The target is a DUF2019 domain-containing protein from Bacteroides: METLEKIKVDFEKFAIEQSCAFAEGEGKKTNRFHKKIQLLHKQAKELDCINVFESFLDNKNENVMLWASIFCLEISPKLAWKNLVNLSHSSEPIISLSAKATLDSLRKGR

The starting binder is a nanobody, numbered sequentially along its chain: QVQLVESGGGSVQAGGSLRLSCAASGTGGFIPEVGWFRQAPGKEREGVAALIPFFGIAYYADSVKGRFTVSLDNAKNTVYLQMNSLKPEDTALYYCAARSRVSSTELLPSDFDYWGQGTQVTVSA

A model of the two together, with the target as the first chain:
Amino acid sequence: METLEKIKVDFEKFAIEQSCAFAEGEGKKTNRFHKKIQLLHKQAKELDCINVFESFLDNKNENVMLWASIFCLEISPKLAWKNLVNLSHSSEPIISLSAKATLDSLRKGR
Amino acid sequence: QVQLVESGGGSVQAGGSLRLSCAASGTGGFIPEVGWFRQAPGKEREGVAALIPFFGIAYYADSVKGRFTVSLDNAKNTVYLQMNSLKPEDTALYYCAARSRVSSTELLPSDFDYWGQGTQVTVSA
Repeated sequence: METLEKIKVDFEKFAIEQSCAFAEGEGKKTNRFHKKIQLLHKQAKELDCINVFESFLDNKNENVMLWASIFCLEISPKLAWKNLVNLSHSSEPIISLSAKATLDSLRKGR
Repeated sequence: QVQLVESGGGSVQAGGSLRLSCAASGTGGFIPEVGWFRQAPGKEREGVAALIPFFGIAYYADSVKGRFTVSLDNAKNTVYLQMNSLKPEDTALYYCAARSRVSSTELLPSDFDYWGQGTQVTVSA
């Protein structure tokens, strides 16, 4: 499996697993997947290939979409922003709050 | 059963820096949001900054944006508040707090379920 393809496969898997662990109250597991997702982001930055996450900006899973939108803020700002606005209305509180908090952080002119 | 313990407070001259720590225990693993609050003498407790650990997202009150930074050490289950370019107006008792349900980005003290005892920060001119 190509390194970039493995990053993409693992990203989607870990984001979905993180949301499942959170819904089941599995706090340690939730934190482990957070760390794994952040490691994939670091790997993509080191390889100068953050663009691998762009394919997830239209993903049906809100947790995948939110992670991808955060990671792609610099390279796809208009679509990422649109996603964050939409996600801020999610019925899932962790998604809607996180989108709102991200938008609030961006409003300070950065 | 959640317990929060702040540390790192102290006295510093204006322009200086301090790092506050909030060690969490008794959580069973995950807290949806941790907030930093402060209360100056004769004033109401106000929100300073917050962290959503699930995504690693931090946000700030306008008065501290660009000067304060929140971060997380998952291994130690500890949230930090790095305070740079401190001003006398930052003098206050600083609290960390946690909540299990989140409905807005407004940092209202009444929305937080668990509180630390506070750590004093004093900034002299």

All structures and binding outcomes here are computed predictions, and none has been measured.

F30Y+F54E in the binder, when compared with the starting design, produces far looser predicted binding. Originally, binder F30 rests on target F22, G27 and T30, while binder F54 nestles among target Q18, F22, T30, N63 and I94. The variant cannot be placed reliably. Burying a charged glutamate there is probably costly, but the two substitutions cannot be judged separately. The starting sequence remains our working design.

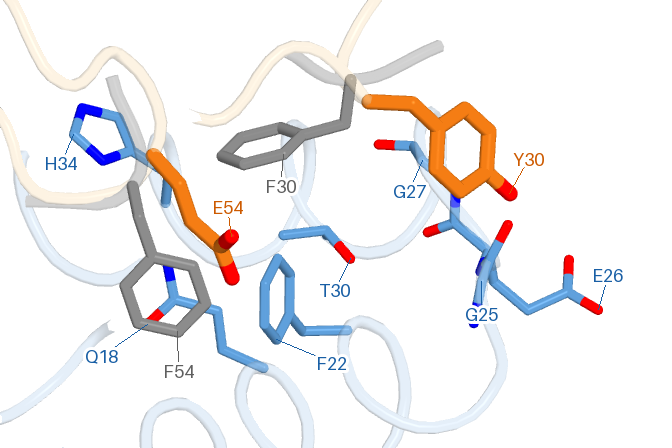
F30Y+F54E laid onto the earlier pose near target Q18, F22 and T30, with old side chains gray, new ones orange and target residues blue. In every panel, a dashed line is a polar contact in that particular model; the text goes by what most predictions agree on, which may be fewer bonds.

If G56R is made, the binder is predicted to bind the target worse. This CDR2 glycine only grazes target H34, and with arginine no dependable binding arrangement emerges. The loop may need glycine's small size or backbone freedom, so we keep it.

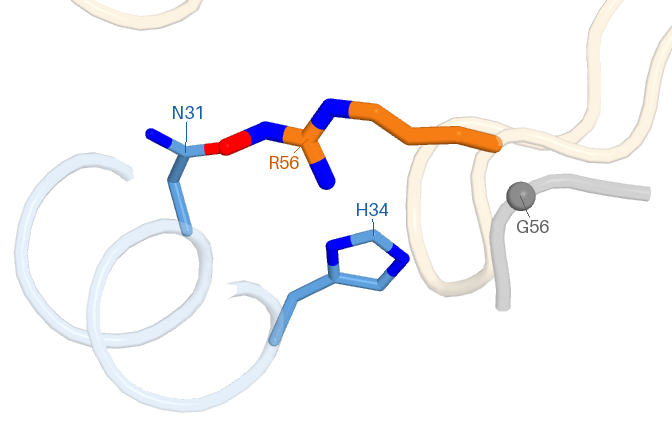
G56R beside target N31 and H34.

Let's talk about G28R. It leaves predicted binding essentially unchanged. In CDR1, the glycine brushes target G27, and the arginine merely brushes target G25 instead. This position seems to lie at the rim, where a long, charged side chain can stay in water. It is not carried forward.

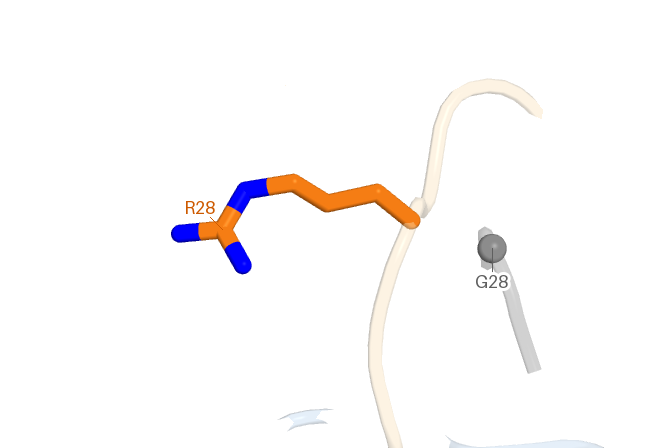
G28R, with no target residue close enough to draw.

Binding-wise, the F55L variant is predicted to be severely impaired. Binder F55, in CDR2, sits against a largely hydrophobic patch formed by target N63, L66, W67, I70, I95 and S98. With leucine, the binder's placement becomes uncertain. Leucine is also hydrophobic, so the patch probably needs the size and flat face of a ring as well.

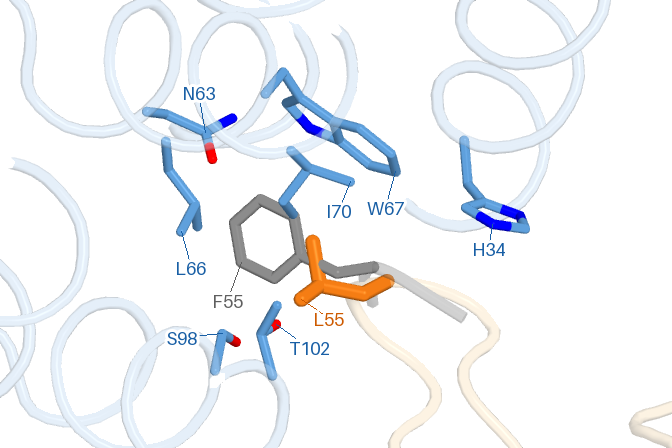
F55L among target N63, L66, W67, I70 and S98.

In silico, the G29F+T105L variant's affinity is on par with that of the working design. Binder position 29 trades a backbone hydrogen bond to target N31 for glancing contact with target G27 and K28. In CDR3, L105 keeps threonine's contacts with target K100 and A101 but has no hydroxyl to bond with target D104. Binder I52 also slips away from target L97. The extra hydrophobic bulk brings no net gain and is not kept.

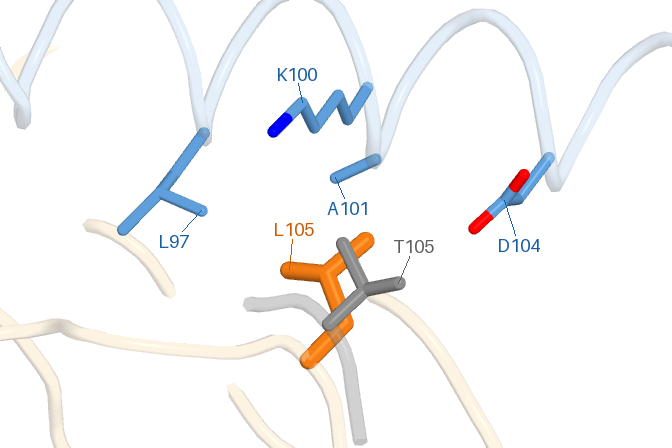
T105L near target L97, K100, A101 and D104.

G29L, compared with the working design, produces equivalent predicted binding. The backbone bond to target N31 disappears again, and the leucine finds no lasting partner, while binder K65 gains a hydrogen bond to the backbone of target K108. The N31 bond thus looks dispensable, or easily offset.

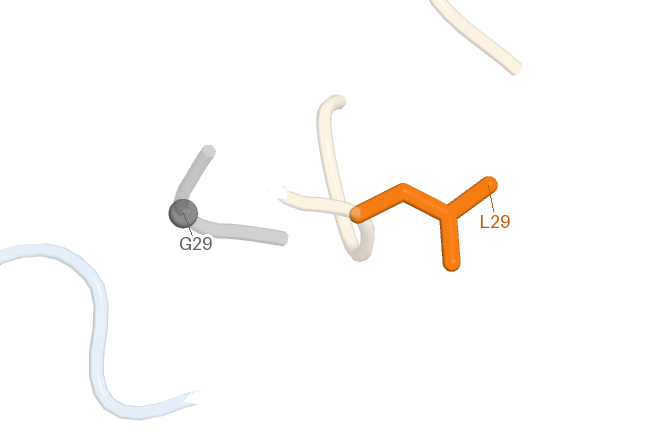
G29L with the old binder laid onto the new pose and no target residue within drawing distance.

If G28S is made, the binder is expected to bind about equally well. Serine skims target G27 just as glycine does, and a new contact between binder N74 and target N31 makes no evident difference. As with arginine, position 28 appears tolerant but unrewarding. We stay with the starting sequence.

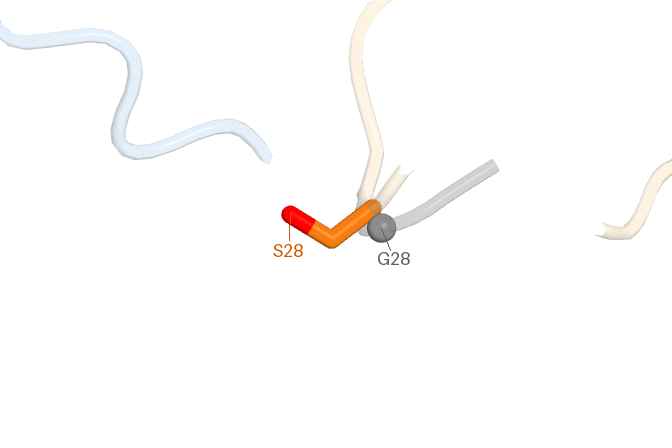
G28S, with no target residue near enough to show.

Consider F55Y+V102L. It helps predicted binding and becomes the working design. Binder Y55 retains most of the ring's contacts, though not target I95, and adds a hydrogen bond to target N63. In CDR3, valine reaches only target L97, whereas the longer leucine also covers P93 and I94. Binder K65 bonds to the backbone of target K108, and binder I52 loses its packing against L97. Either substitution could explain the gain, and this design alone cannot separate them.

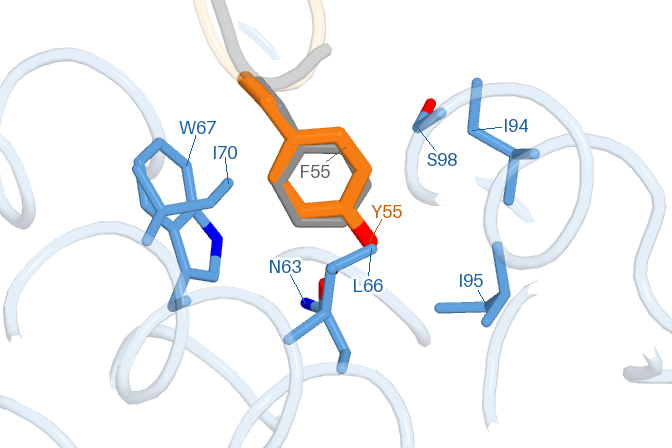
F55Y among target N63, L66, W67, I70 and S98.

Binding-wise, the F30G+F54Y variant is modelled as roughly unchanged. Removing the ring at binder position 30 gives up contacts with target F22, T30 and N31, leaving a faint touch on G27. Binder Y54 preserves phenylalanine's contacts and adds hydrogen bonds to target N63 and the backbone of target S19. A loss and a gain may cancel, or both may be small. Neither substitution is retained.

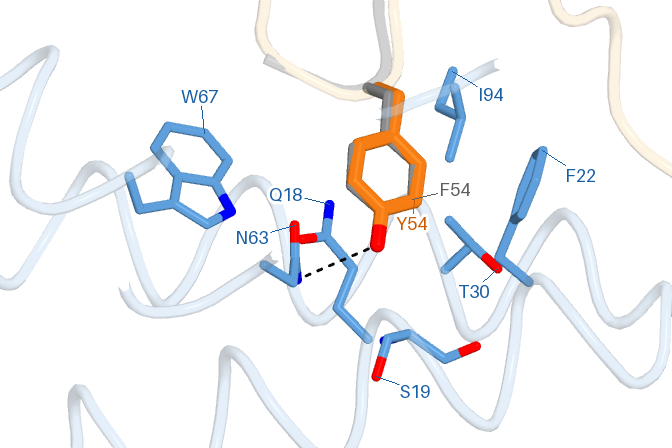
F54Y surrounded by target Q18, S19, F22, T30 and N63.

In silico, the P32K variant's affinity improves over the working design. The CDR1 proline makes no consistent contact, but lysine lies against target F22, as its long hydrocarbon stem and positive charge suit an aromatic ring. Binder F30 gains contact with target G25 and binder I57 with target A101, although the hydrogen bonds from binder K65 and T105 lapse. Removing proline may also let the loop settle differently. We carry P32K forward.

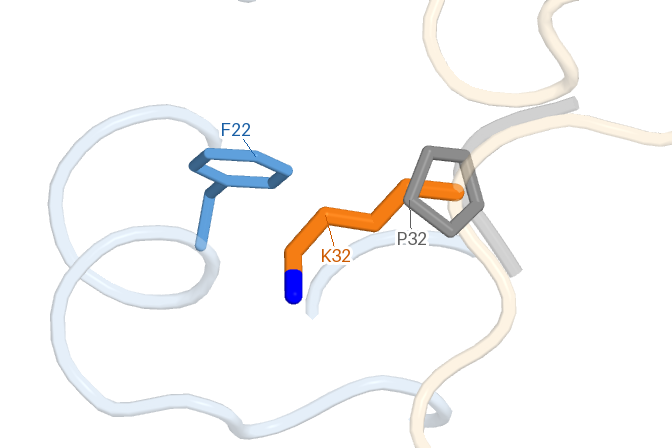
P32K next to target F22.

I52K, set against the working design, produces much looser predicted binding. This CDR2 isoleucine lightly touches target I94, L97, S98 and A101, and the lysine variant yields no trustworthy complex. Light contact evidently does not make a position free to change. Lysine's different shape may disturb the loop, and its charge is a poor match for this mostly nonpolar surface.

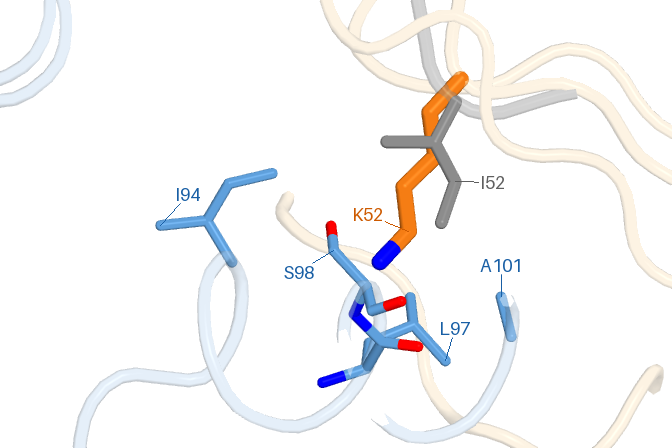
I52K laid onto the earlier pose, facing target I94, L97, S98 and A101.

If Y55F is made, the binder is predicted to bind about as well as before. The hydrogen bond to target N63 goes, but the ring still meets target N63, L66, W67, I70 and S98. The ring therefore seems to matter more than the hydroxyl. This also suggests that V102L supplied the earlier gain, although P32K has since changed the background. The working design keeps Y55.

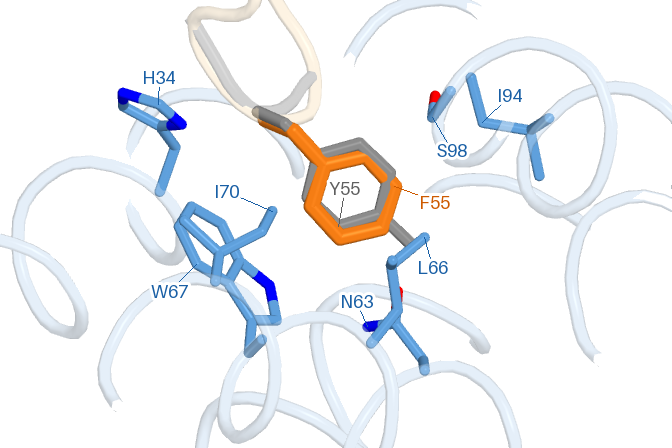
Y55F against target N63, L66, W67, I70 and S98.

Let's talk about Y55D+R99I. It badly hurts predicted binding. Beforehand, binder Y55 covers the patch around target L66, W67 and I70, while R99 in CDR3 just reaches target L97. Afterwards, the binder has no well-defined position. A small, charged aspartate plausibly suits that patch poorly, in line with the ring preference seen with F55L, but R99I may contribute too.

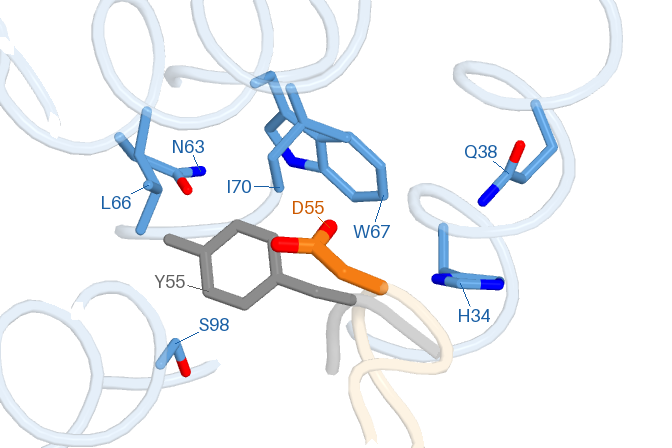
Y55D laid onto the earlier pose near target N63, L66, W67 and I70.

Binding-wise, the E33Q variant is predicted to be improved, and it becomes the working design. Neither glutamate nor glutamine at this CDR1 position steadily touches the target. Elsewhere, binder I57 gains contact with target T102, binder K65 bonds to the backbone of target R107, and binder L102 loses target P93. Removing a negative charge near the interface may lower the cost of shedding water, but no direct contact explains the result.

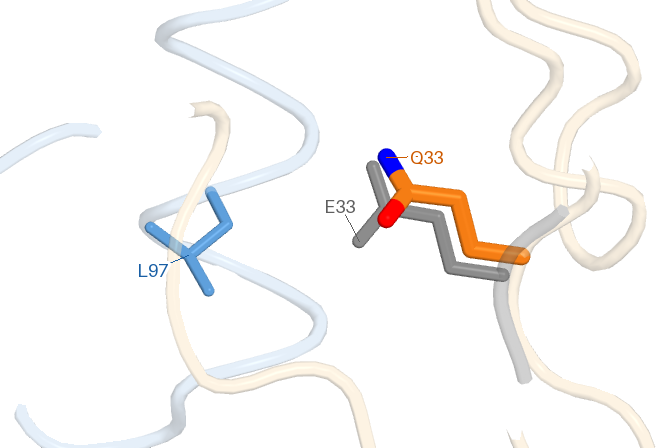
E33Q near target L97.

In silico, the I52L variant's affinity declines sharply relative to the working design. Both isomers lie against target S98. The newly acquired contacts with target T102 and R107 vanish, while target K108 gains a salt bridge with binder D62 and contact with binder K65. These exchanges hardly explain so large a drop. Since lysine also fares badly, isoleucine's branching close to the backbone may help shape CDR2.

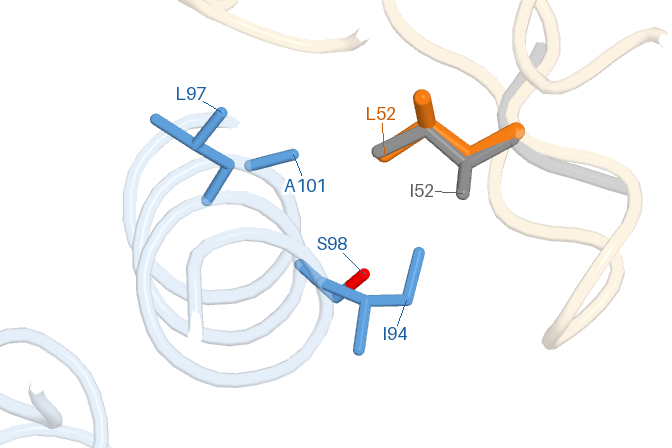
I52L opposite target I94, L97, S98 and A101.

S103G in the binder produces predicted binding equivalent to that of the working design. Either residue at this CDR3 position only grazes target L97. Binder Q33 and I52 now meet L97, and binder L102 regains target P93, so additional contacts need not mean a better design. The serine stays.

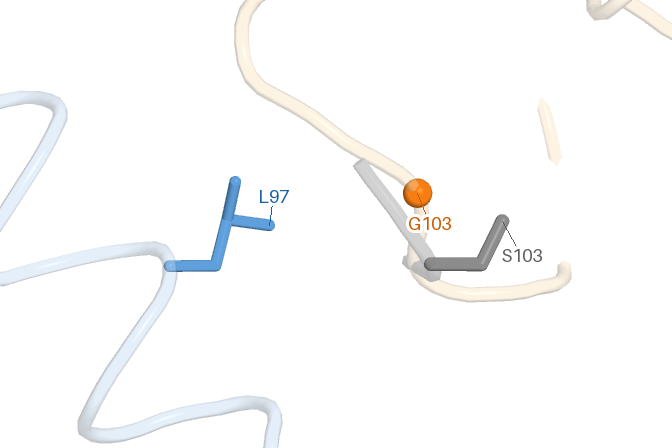
S103G beside target L97.

If F54Q is made, the binder is expected to bind far worse. Glutamine in this CDR2 position still meets target Q18, F22 and T30 and keeps the backbone hydrogen bond to Q18. However, it loses target N63 and I94, along with the backbone bond to target H34. Binder I57 and K65 also lose their contacts with target T102 and G109, respectively. A flexible polar chain apparently cannot fill the pocket as phenylalanine does.

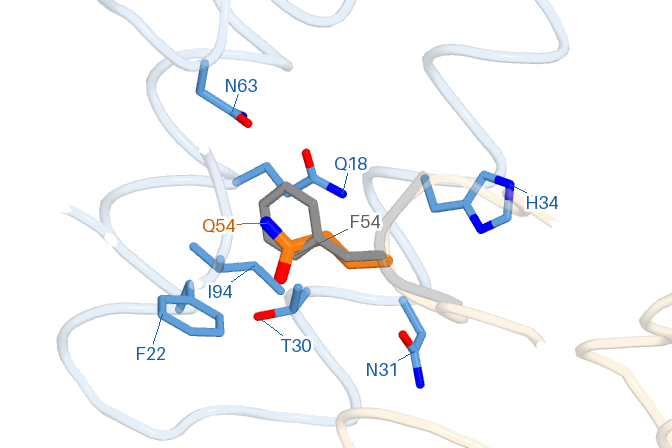
F54Q among target Q18, F22, T30, H34, N63 and I94.

Consider F54W+L102I. It greatly weakens predicted binding. In the working design, binder F54 fills its pocket and binder L102 covers target I94 and L97, whereas the variant gives no reliable arrangement. Tryptophan may be too large, or isoleucine may branch in an unsuitable place. Because they change together, we cannot blame either alone.

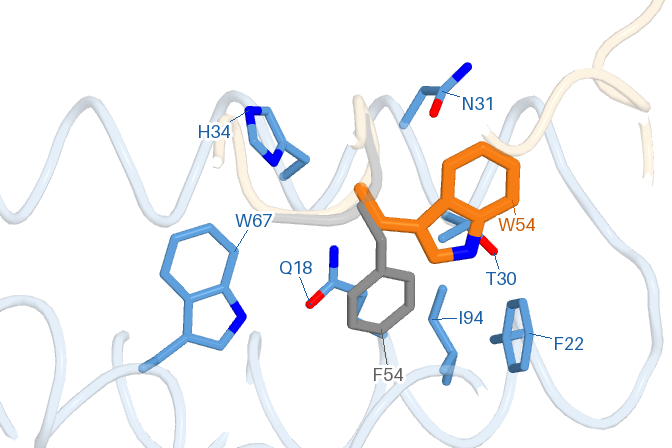
F54W near target Q18, F22, T30, H34, W67 and I94.

Binding-wise, the F54I+L102G variant is computed to be strongly impaired. Binder I54 keeps its backbone hydrogen bonds and most of its neighbours but loses target N63, while binder G102 only skims target P93 and L97. Binder I52 gains target L97, yet binder P53 loses its backbone bond to target H34, and the contacts with target T102 and R107 go. Reduced hydrophobic coverage at either substituted site, or both, is a likely cause.

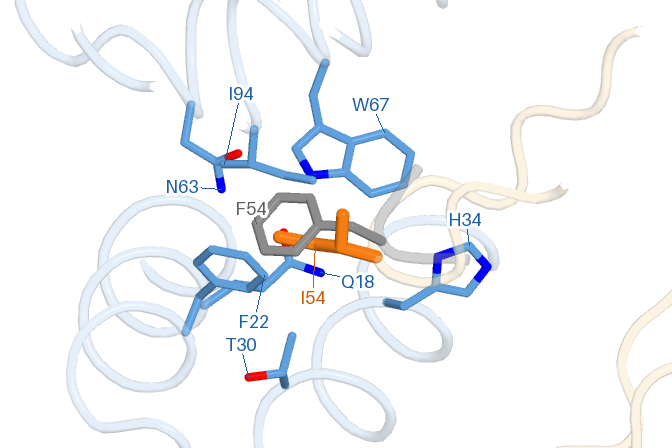
F54I among target Q18, F22, T30, H34, N63 and I94.

The best design overall carries P32K+E33Q+F55Y+V102L. Its interface is modelled with confidence, and it is predicted to bind far better than the start.

Its sequence is: QVQLVESGGGSVQAGGSLRLSCAASGTGGFIKQVGWFRQAPGKEREGVAALIPFYGIAYYADSVKGRFTVSLDNAKNTVYLQMNSLKPEDTALYYCAARSRLSSTELLPSDFDYWGQGTQVTVSA

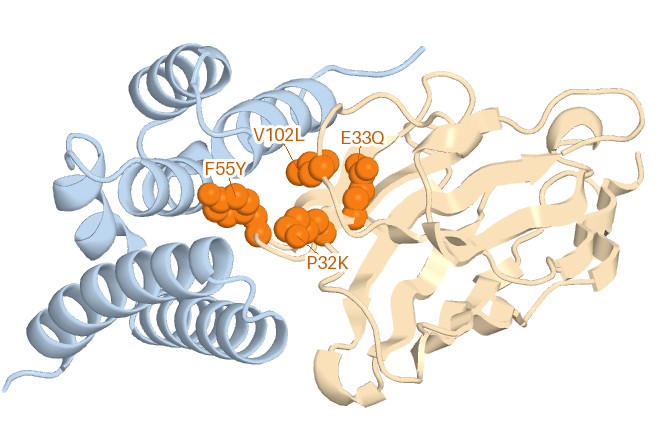
The whole final complex, with the target pale blue, the binder pale orange and the side chains from P32K+E33Q+F55Y+V102L as orange spheres.

What does this target want from a binder? The predictions favor an interface built around neighbouring aromatic rings in CDR2. At binder position 54, phenylalanine suits the pocket lined by target Q18, F22, T30, N63 and I94, and tyrosine is tolerated, at least alongside F30G. At position 55, either phenylalanine or tyrosine suits the patch around target L66, W67 and I70. The same loop is best left with isoleucine at 52 and glycine at 56.

Around that core, the predictions favor lysine at binder position 32 against target F22, neutral glutamine over glutamate at 33, and probably leucine at 102 across target I94 and L97. Binder positions 28, 29, 103 and 105 accept the substitutions tried, without benefit. The predictions argue against giving up either ring, introducing charged side chains into the centre of CDR2, and assuming that a swap as mild as isoleucine to leucine at 52 is harmless.